Q: How does an antibody hold a surface that mixes acidic side chains, arginines and exposed strand backbone? That is the problem at this site on the biotin carboxyl carrier protein subunit of acetyl-CoA carboxylase from a Deltaproteobacteria bacterium.

Target: MGADRHAWRGRNQAQRDRRRAADGRRRLSIEVEAQITGKVWKIETSPGDAVEEDDVLLIIESMKMEIPVEAPEAGRVSELRVAEGQSVEEGDVLVVLET

Starting antibody Fv: VH: QVQLPESGPRLVKPSETLSLTCSVSGESISGRTNSWTWIRQHPGKGLEWIGNIDKVGIADYSPSLKTRLTISIDTSKNQFYLRLNSATAADTAVYYCARRNRVDVSDTRRALVMDVWGQGTTVTVSS VL: DIVMTQSPLSLPVTPGEPASISCRSSQSLPNSYGFSLPDWYLQKPGQSPQLLIYLASIRASGVPDRFSGSGSGTYFTLKISRVEAEDVGVYYCMQALDWVMTFGQGTKVEIK

Predicted starting complex, target first:
């Protein structure tokens, strides 16, 4: 297991796509992705929570490191696609935010 | 003790904008697990949901009112607002604000509930 | 839009007797979010509404145990095991699936 703890900066790597709401209300969705393969150790948010940029959404354990997955911008948690204890691979969608 | 007094003009002329303020006291409006709701009740009728807003400005609106409706929030003033354009007599009602709060039933089960309500304010739309 | 239909709309009761109110949704209300199952609210005469039951079956803080809720899918029930004079008012079920809230029409409970 590595001693490198720098790889846990997940913010920029977790963002995937923006989607505009069909009704023109400027509601976009952001898919927050896993930056690294690991296990979901702790989920810090729930659908309906209002989060700010850099708020921790959940934590992945990888190589004995706790790697926070942070909100890339302010929004509302609309969906959790993972549960605590679940294995995830790099690129898996973890959280959907609406902005 | 959290309180949600509603305020604004009690008489609104037809075609004008109905504007109300909900002032949140006893806690910050910026709670991560909170959102803020408007509900109304026409004379002798049941409850009708108007809309909801959170601290980051994500709003949801009743489909029947959506085209005339704006809900906004000012976290620095600890207030959220209702604007209903082009008022008619059909908008005459008691207007309530409410806190929608996350309740953790267990580590994995959570609910969103309207657990604090304002006292209500009567708005009459009449010439 | 999800429609919530309450029955009965008027419920005269004798103190000490049980009461039952039903609420039917036009769509199934899955147990997938913490707010997909309906809540129940009571509006006593001259007062603002107050939360009574949430997640179909959980009593809010301070609510007496004579109140119980149950149901799943499209059919939900609120029961009062022994109605007391203070229980009069209008009872509303409410759903919030997909961030849009819908109240039932209300059931007026009154002492006969």
């Amino acid at each position: 297991m590595g001693a490198d703890r720098h790889a846990w900066r997940g913010r920029n790597q977790a963002q995937r796509d923006r989607r505009r709401a069909a009704d023109g209300r400027r509601r976009l969705s952001i898919e927050v992705e896993a930056q690294i393969t690991g296990k979901v150790w702790k989920i810090e948010t729930s659908p309906g929570d209002a989060v700010e940029e850099d708020d921790v959404l959940l934590i992945i354990e990888s190589m004995k490191m706790e790697i926070p997955v942070e909100a890339p911008e302010a929004g509302r948690v609309s969906e959790l696609r993972v549960a605590e204890g679940q294995s995830v691979e790099e690129g898996d969608v973890l959280v959907v935010l609406e902005t | 003790q959290v309180q949600l007094p509603e305020s604004g003009p009690r008489l609104v002329k037809p075609s004008e904008t109905l504007s109300l303020t909900c002032s949140v006291s006893g806690e910050s409006i910026s709670g991560r697990t909170n959102s803020w709701t408007w509900i109304r009740q026409h004379p002798g009728k049941g409850l009708e949901w108007i809309g909801n807003i959170d601290k980051v400005g994500i709003a949801d609106y009743s489909p029947s009112l959506k085209t005339r409706l704006t809900i906004s929030i000012d976290t620095s003033k600890n207030q959220f607002y209702l604007r209903l354009n082009s008022a008619t007599a059909a908008d005459t009602a008691v207007y309530y604000c409410a806190r929608r709060n996350r309740v953790d039933v267990s580590d994995t089960r959570r609910a969103l509930v309207m657990d604090v309500w304002g006292q209500g304010t009567t708005v009459t739309v009449s010439s | 839009d999800i429609v919530m239909t309450q029955s009965p709309l008027s419920l005269p009761v004798t103190p000490g007797e049980p009461a039952s109110i039903s609420c039917r949704s036009s769509q199934s209300l899955p147990n997938s979010y913490g707010f997909s199952l309906p809540d129940w609210y009571l509006q006593k005469p001259g007062q603002s509404p107050q939360l009574l039951i949430y997640l179909a079956s959980i009593r809010a803080s301070g609510v007496p145990d004579r109140f119980s809720g149950s149901g799943s899918g499209t059919y939900f029930t609120l029961k009062i095991s022994r109605v007391e004079a203070e229980d009069v008012g209008v009872y509303y079920c409410m759903q919030a699936l997909d961030w849009v809230m819908t109240f039932g029409q209300g059931t007026k409970v009154e002492i006969k």

A: It needs to pair charges and satisfy backbone hydrogen bonds together. The structures and binding effects here are a model's plausible guesses, not measurements. Numbering runs sequentially along each chain, and binder residues are marked heavy or light.

Q: What does heavy R32L/D54E/D60Y with light Y33G do?

A: It brings a large predicted loss, with no reliable placement. Heavy Arg32 in CDR-H1 starts with a salt bridge to target Asp55, and heavy Asp60 in CDR-H2 pairs with target Arg27 and Arg76. Neither replacement has the charge to do that. Light Gly33 also lacks the ring that rests on target Pro47.

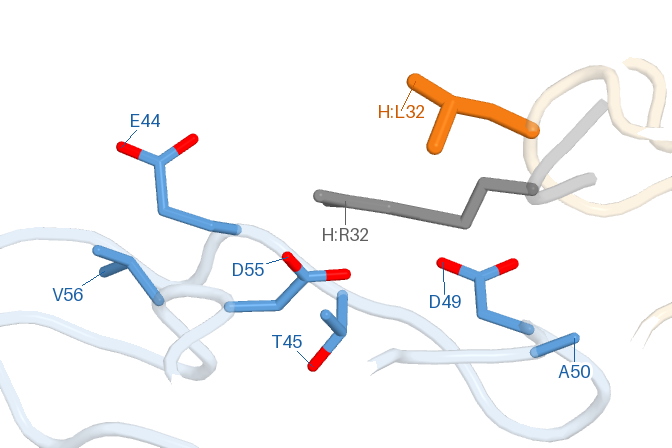
Heavy R32L overlaid on the earlier pose near target Asp49 and Asp55, with old side chains gray, new ones orange and the target blue. Each close-up shows one of several predicted models, with close polar atoms joined by dashes; the discussion ignores those that don't recur across predictions.

Q: And heavy R32H/Y61P/L112I with light Y33W?

A: It is predicted to bind worse, in a different pose. Heavy His32 only grazes target Trp41, and heavy Pro61 loses the tyrosine's contact with target Arg25. Heavy Ile112 in CDR-H3 now meets target Glu61, Lys64 and Met65, while light Trp33 meets target Trp8 and Ile67. These contacts apparently do not compensate.

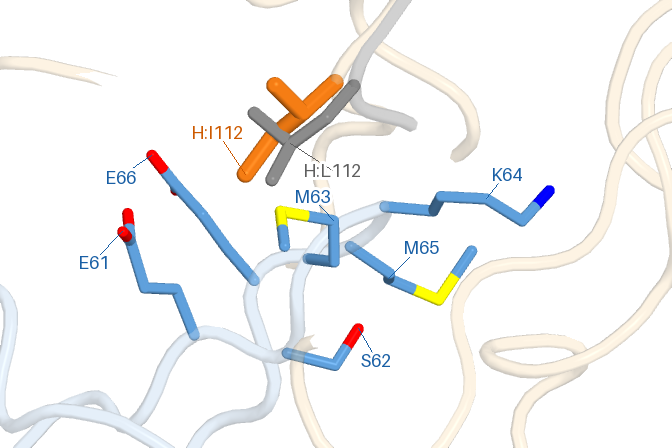
Heavy L112I near target Glu61, Lys64 and Met65, with the old binder overlaid on the new pose.

Q: Heavy K55R with light I58N?

A: It comes out behind in the prediction. In CDR-H2, heavy Arg55 trades the lysine's salt bridge with target Glu52 for one with target Asp55, and hydrogen-bonds to the target Ala50 backbone. Heavy Arg32 stops resting on target Asp49, and light position 58 has no steady contact either way. The cause is unclear.

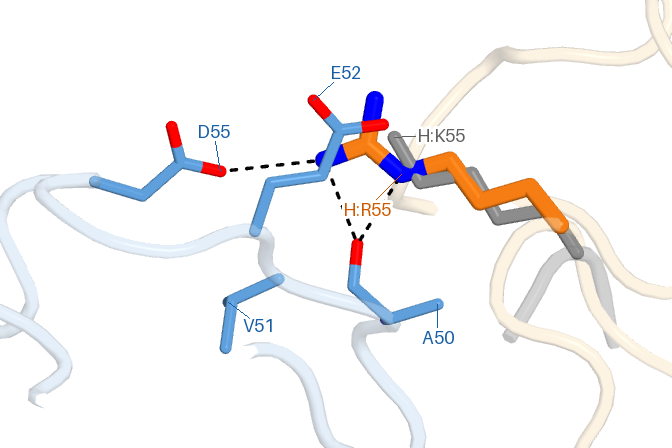
Heavy K55R beside target Ala50, Glu52 and Asp55.

Q: What about heavy N34Q/K55R/A59V/R110N?

A: The modelled interaction gets stronger, making this the current lead. Heavy Arg55 bonds as in the previous step, so it alone cannot explain both outcomes. Heavy Asn110 in CDR-H3 hydrogen-bonds to target Ser46, which the arginine only brushed. Heavy Arg32 exchanges its contact with target Asp49 for a bond to the target Glu44 backbone. Heavy Val59 keeps a backbone bond to target Arg27, and heavy Gln34 makes no steady contact. The added hydrogen bonds may help.

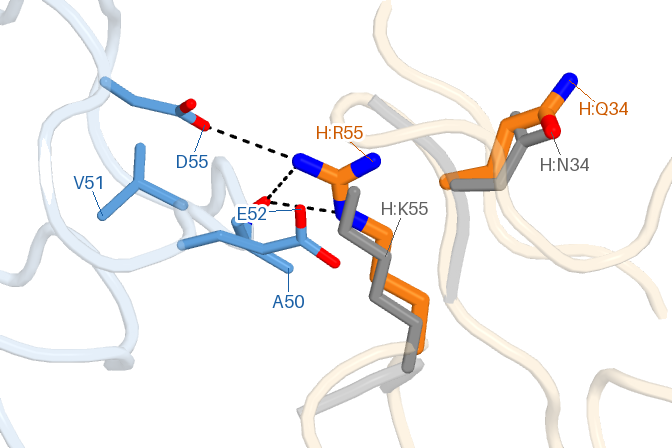
Heavy K55R and N34Q, with target Ala50, Glu52 and Asp55.

Q: From that lead, heavy V59L/D60R/R102W/N110Y?

A: It is a much poorer predicted binder, with an uncertain position. Heavy Arg60 would face two target arginines, probably repelling them. In CDR-H3, heavy Trp102 cannot replace the arginine's salt bridge to target Asp49.

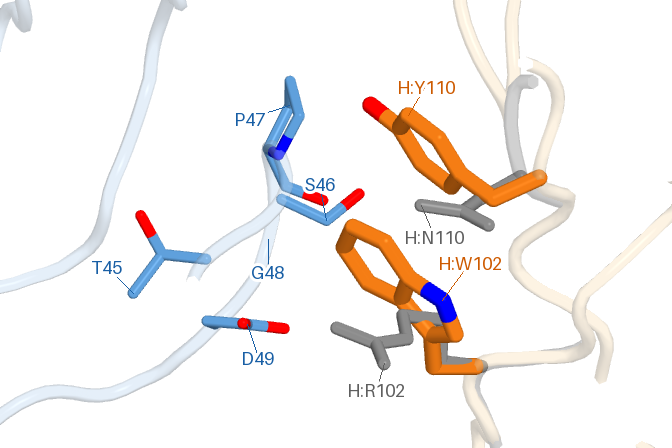
Heavy R102W and N110Y overlaid on the earlier pose near target Ser46 and Asp49.

Q: Heavy R32V/R55G/I58L/D60I?

A: The modelled interaction gets far weaker, and no docking is convincing. Both arginines that pair with target Asp55 go, as does the partner of target Arg27 and Arg76. Uncharged replacements presumably leave those charges unmatched.

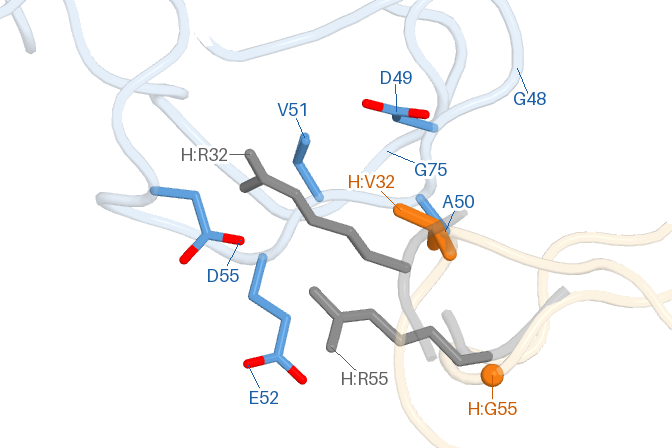
Heavy R32V and R55G overlaid on the earlier pose near target Ala50 and Asp55.

Q: How does heavy R32E/I58S fare?

A: It falls far behind in the prediction, without a dependable pose. Heavy Glu32 would put an acid near target Asp55. Heavy Ser58 is probably too small to cover target Arg27, Arg76 and Thr99 as isoleucine does.

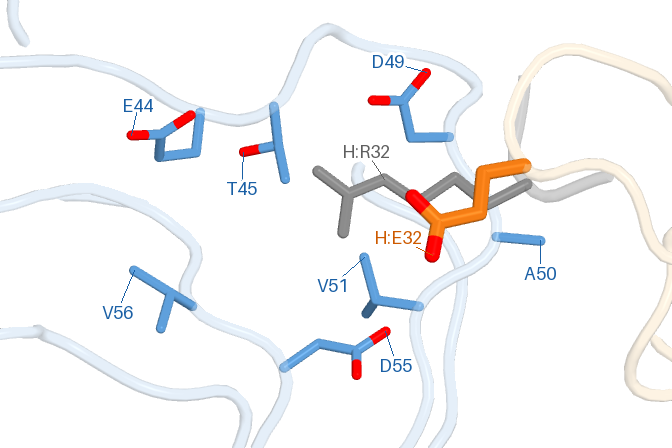
Heavy R32E overlaid on the earlier pose near target Glu44, Asp49 and Asp55.

Q: And heavy T33W/R102H?

A: That is a large predicted loss, with the placement unresolved. Heavy Thr33 only skims target Asp49, and tryptophan may crowd it. Histidine, shorter than arginine and mostly neutral, is unlikely to keep heavy position 102's salt bridge to that acid.

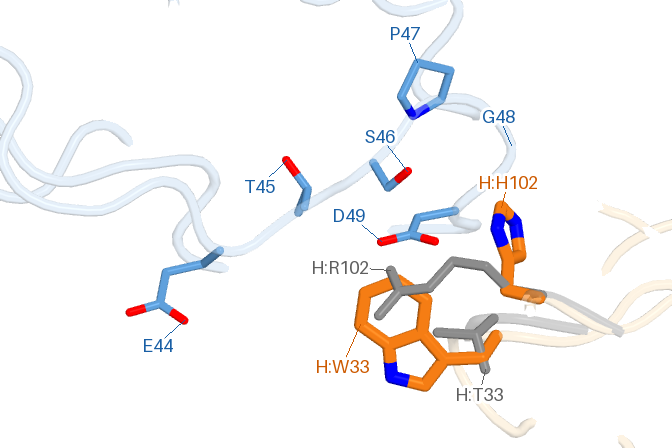
Heavy R102H and T33W overlaid on the earlier pose near target Ser46 and Asp49.

Q: Heavy V59E/D60E/N110M/L112F?

A: It is predicted to bind much worse, and the model cannot settle it on the target. Heavy Glu60 keeps its charge, but its length may misalign it with target Arg27 and Arg76. Heavy Met110 also gives up the amide suited to target Ser46.

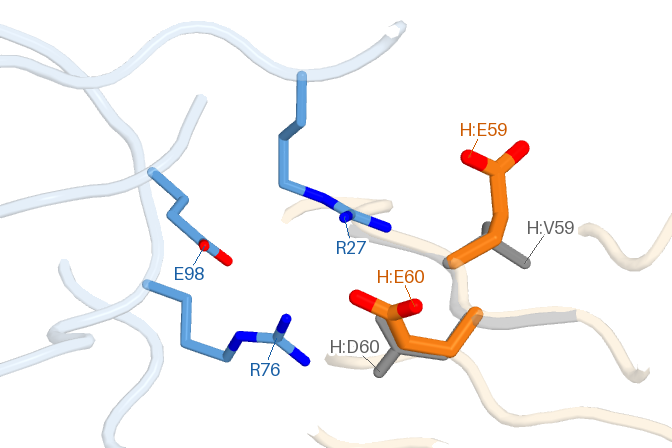
Heavy D60E and V59E overlaid on the earlier pose near target Arg27, Arg76 and Glu98.

Q: What of heavy R55K/V59N/R102K/L112M?

A: The modelled interaction weakens sharply, leaving the pose in doubt. The lysines keep the charge but lack arginine's broad hydrogen-bonding group, which may matter at target Asp49. The starting design docks with heavy Lys55, so that residue alone is an unlikely explanation.

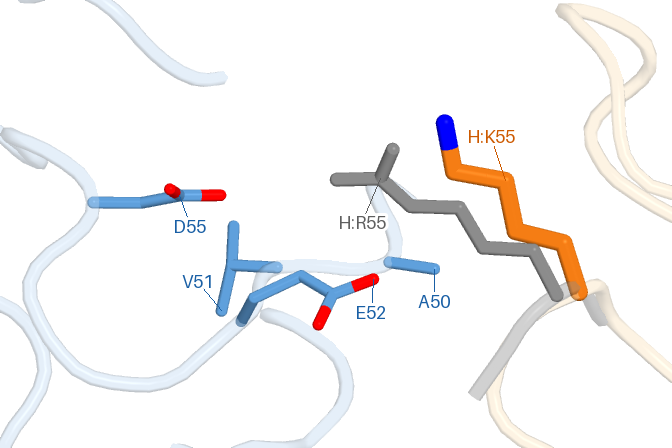
Heavy R55K beside target Ala50, Glu52 and Asp55.

Q: Light N31D/Y33V?

A: This is a predicted gain and becomes the current lead, keeping the earlier heavy changes. Neither CDR-L1 position touches the target steadily, just before or after this step, so contacts do not explain it.

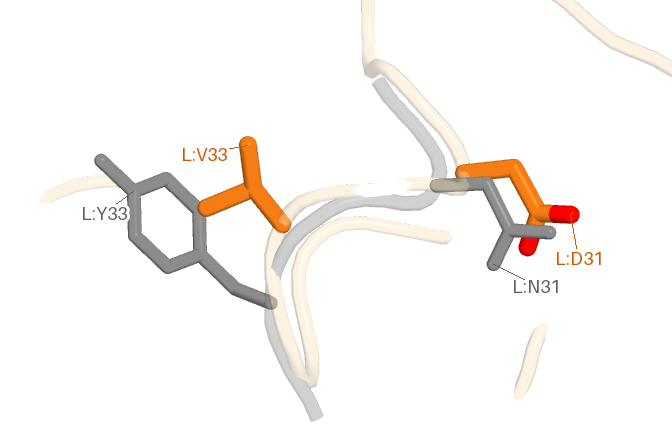
Light Y33V and N31D, with no target residue close enough to draw.

Q: From there, heavy R32Y/T33D/R55V/V56Q?

A: It is a far poorer predicted binder, with no trustworthy arrangement. Target Asp55 loses both arginine partners, and heavy Asp33 adds an acid near target Asp49. Polar heavy Gln56 may also fit badly where valine lies against target Ala50, Ala74 and Gly75.

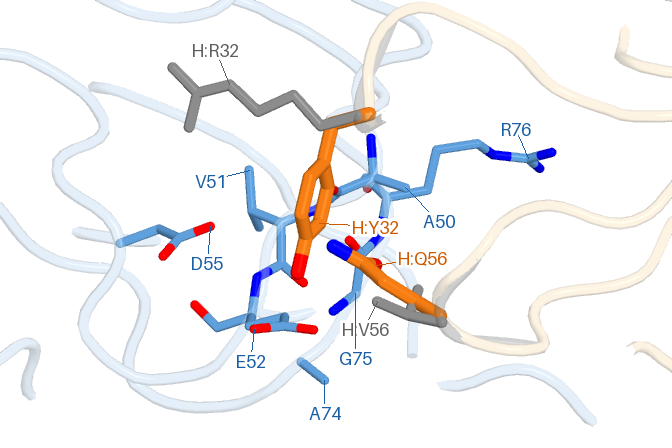
Heavy R32Y and V56Q overlaid on the earlier pose near target Ala50, Asp55 and Gly75.

Q: And heavy R32L/V56I?

A: It comes out behind in the prediction. Heavy Ile56 touches the same residues as valine. Heavy Leu32 keeps the backbone bond with target Ala50 and leans on target Asp49, but loses the links to target Glu44 and Asp55. That is the likelier cause, since leucine's side chain offers neither charge nor hydrogen bonds.

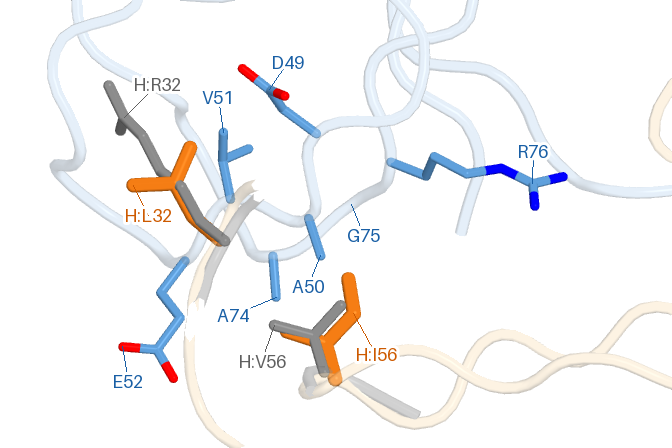
Heavy V56I and R32L beside target Asp49, Ala50 and Gly75.

Q: Heavy D54N/R55K/D60S/R102N?

A: It is predicted to bind far worse, and its position is uncertain. Heavy Ser60 and Asn102 are polar but neutral, so they cannot form the salt bridges to target Arg27, Arg76 and Asp49.

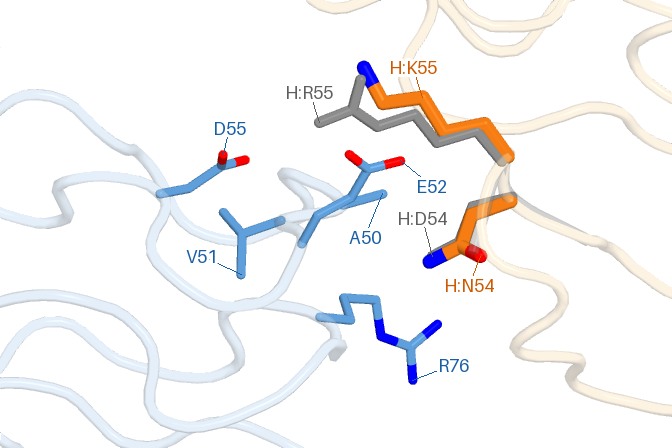
Heavy R55K and D54N overlaid on the earlier pose near target Ala50, Glu52 and Asp55.

Q: Heavy D54R with light F35L?

A: The predicted loss is large, with no clear docking. Heavy Asp54 in CDR-H2 sits against target Ala50, where arginine may be too bulky or too near target Arg76. Light Phe35 only brushes target Pro47, though its change may contribute.

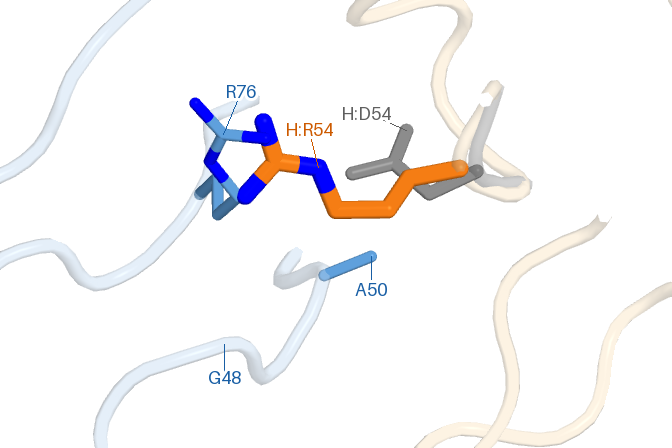
Heavy D54R overlaid on the earlier pose near target Gly48, Ala50 and Arg76.

Q: Heavy R32Y/R55E/D60G/R102Y?

A: The modelled interaction gets much weaker, with no reliable fit. Every salt-bridging residue in the lead is replaced, and heavy Glu55 would face target Glu52 and Asp55, probably adding repulsion.

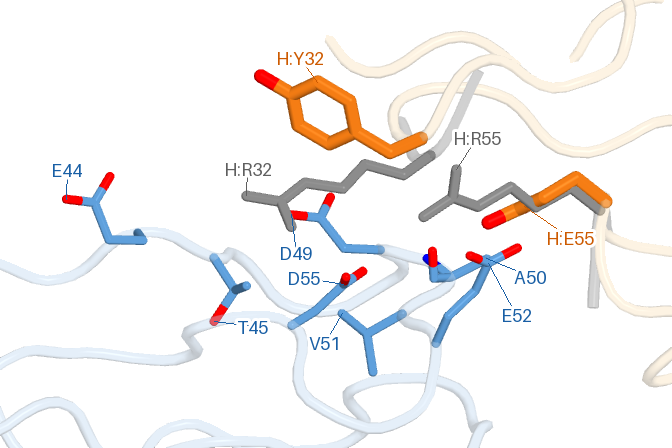
Heavy R32Y and R55E overlaid on the earlier pose near target Asp49, Glu52 and Asp55.

Q: Which design is best overall?

A: The one carrying heavy N34Q/K55R/A59V/R110N and light N31D/Y33V. It is a better predicted binder than the start, with a confidently modelled interface.

Final design: VH: QVQLPESGPRLVKPSETLSLTCSVSGESISGRTQSWTWIRQHPGKGLEWIGNIDRVGIVDYSPSLKTRLTISIDTSKNQFYLRLNSATAADTAVYYCARRNRVDVSDTRNALVMDVWGQGTTVTVSS VL: DIVMTQSPLSLPVTPGEPASISCRSSQSLPDSVGFSLPDWYLQKPGQSPQLLIYLASIRASGVPDRFSGSGSGTYFTLKISRVEAEDVGVYYCMQALDWVMTFGQGTKVEIK

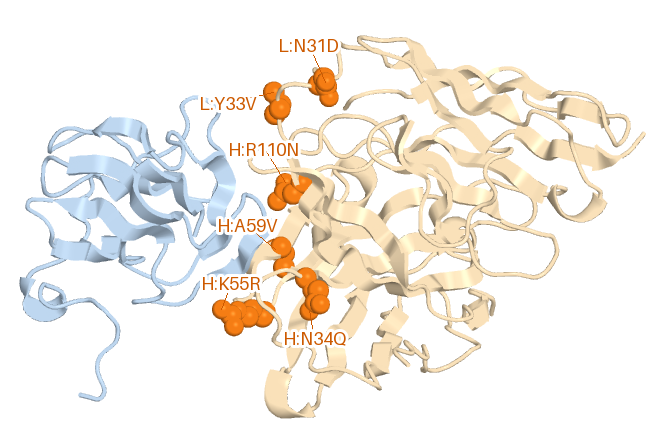
The whole final complex, target pale blue and binder pale orange, with side chains that differ from the start as orange spheres.

Q: What does this target want from a binder?

A: The predictions favor matched charges: arginines at heavy 32 and 55 for target Asp55, arginine at heavy 102 for target Asp49, and aspartate at heavy 60 for target Arg27 and Arg76. Backbone bonds from heavy 32 to target Ala50 and heavy 59 to target Arg27 support them.

Alongside these, the best design keeps compact heavy Asp54 and Val56 against target Ala50, and hydrophobic heavy Ile58 against the two target arginines. Light Trp99, never varied, covers target Gly48, Arg76 and Ser78.

The predictions argue against neutralizing or reversing the paired charges, or adding bulk at heavy 33 and 54. Even variants with charge-preserving swaps at heavy 60 or 102 fall behind. Because changes always come in groups, each single-position preference remains an inference.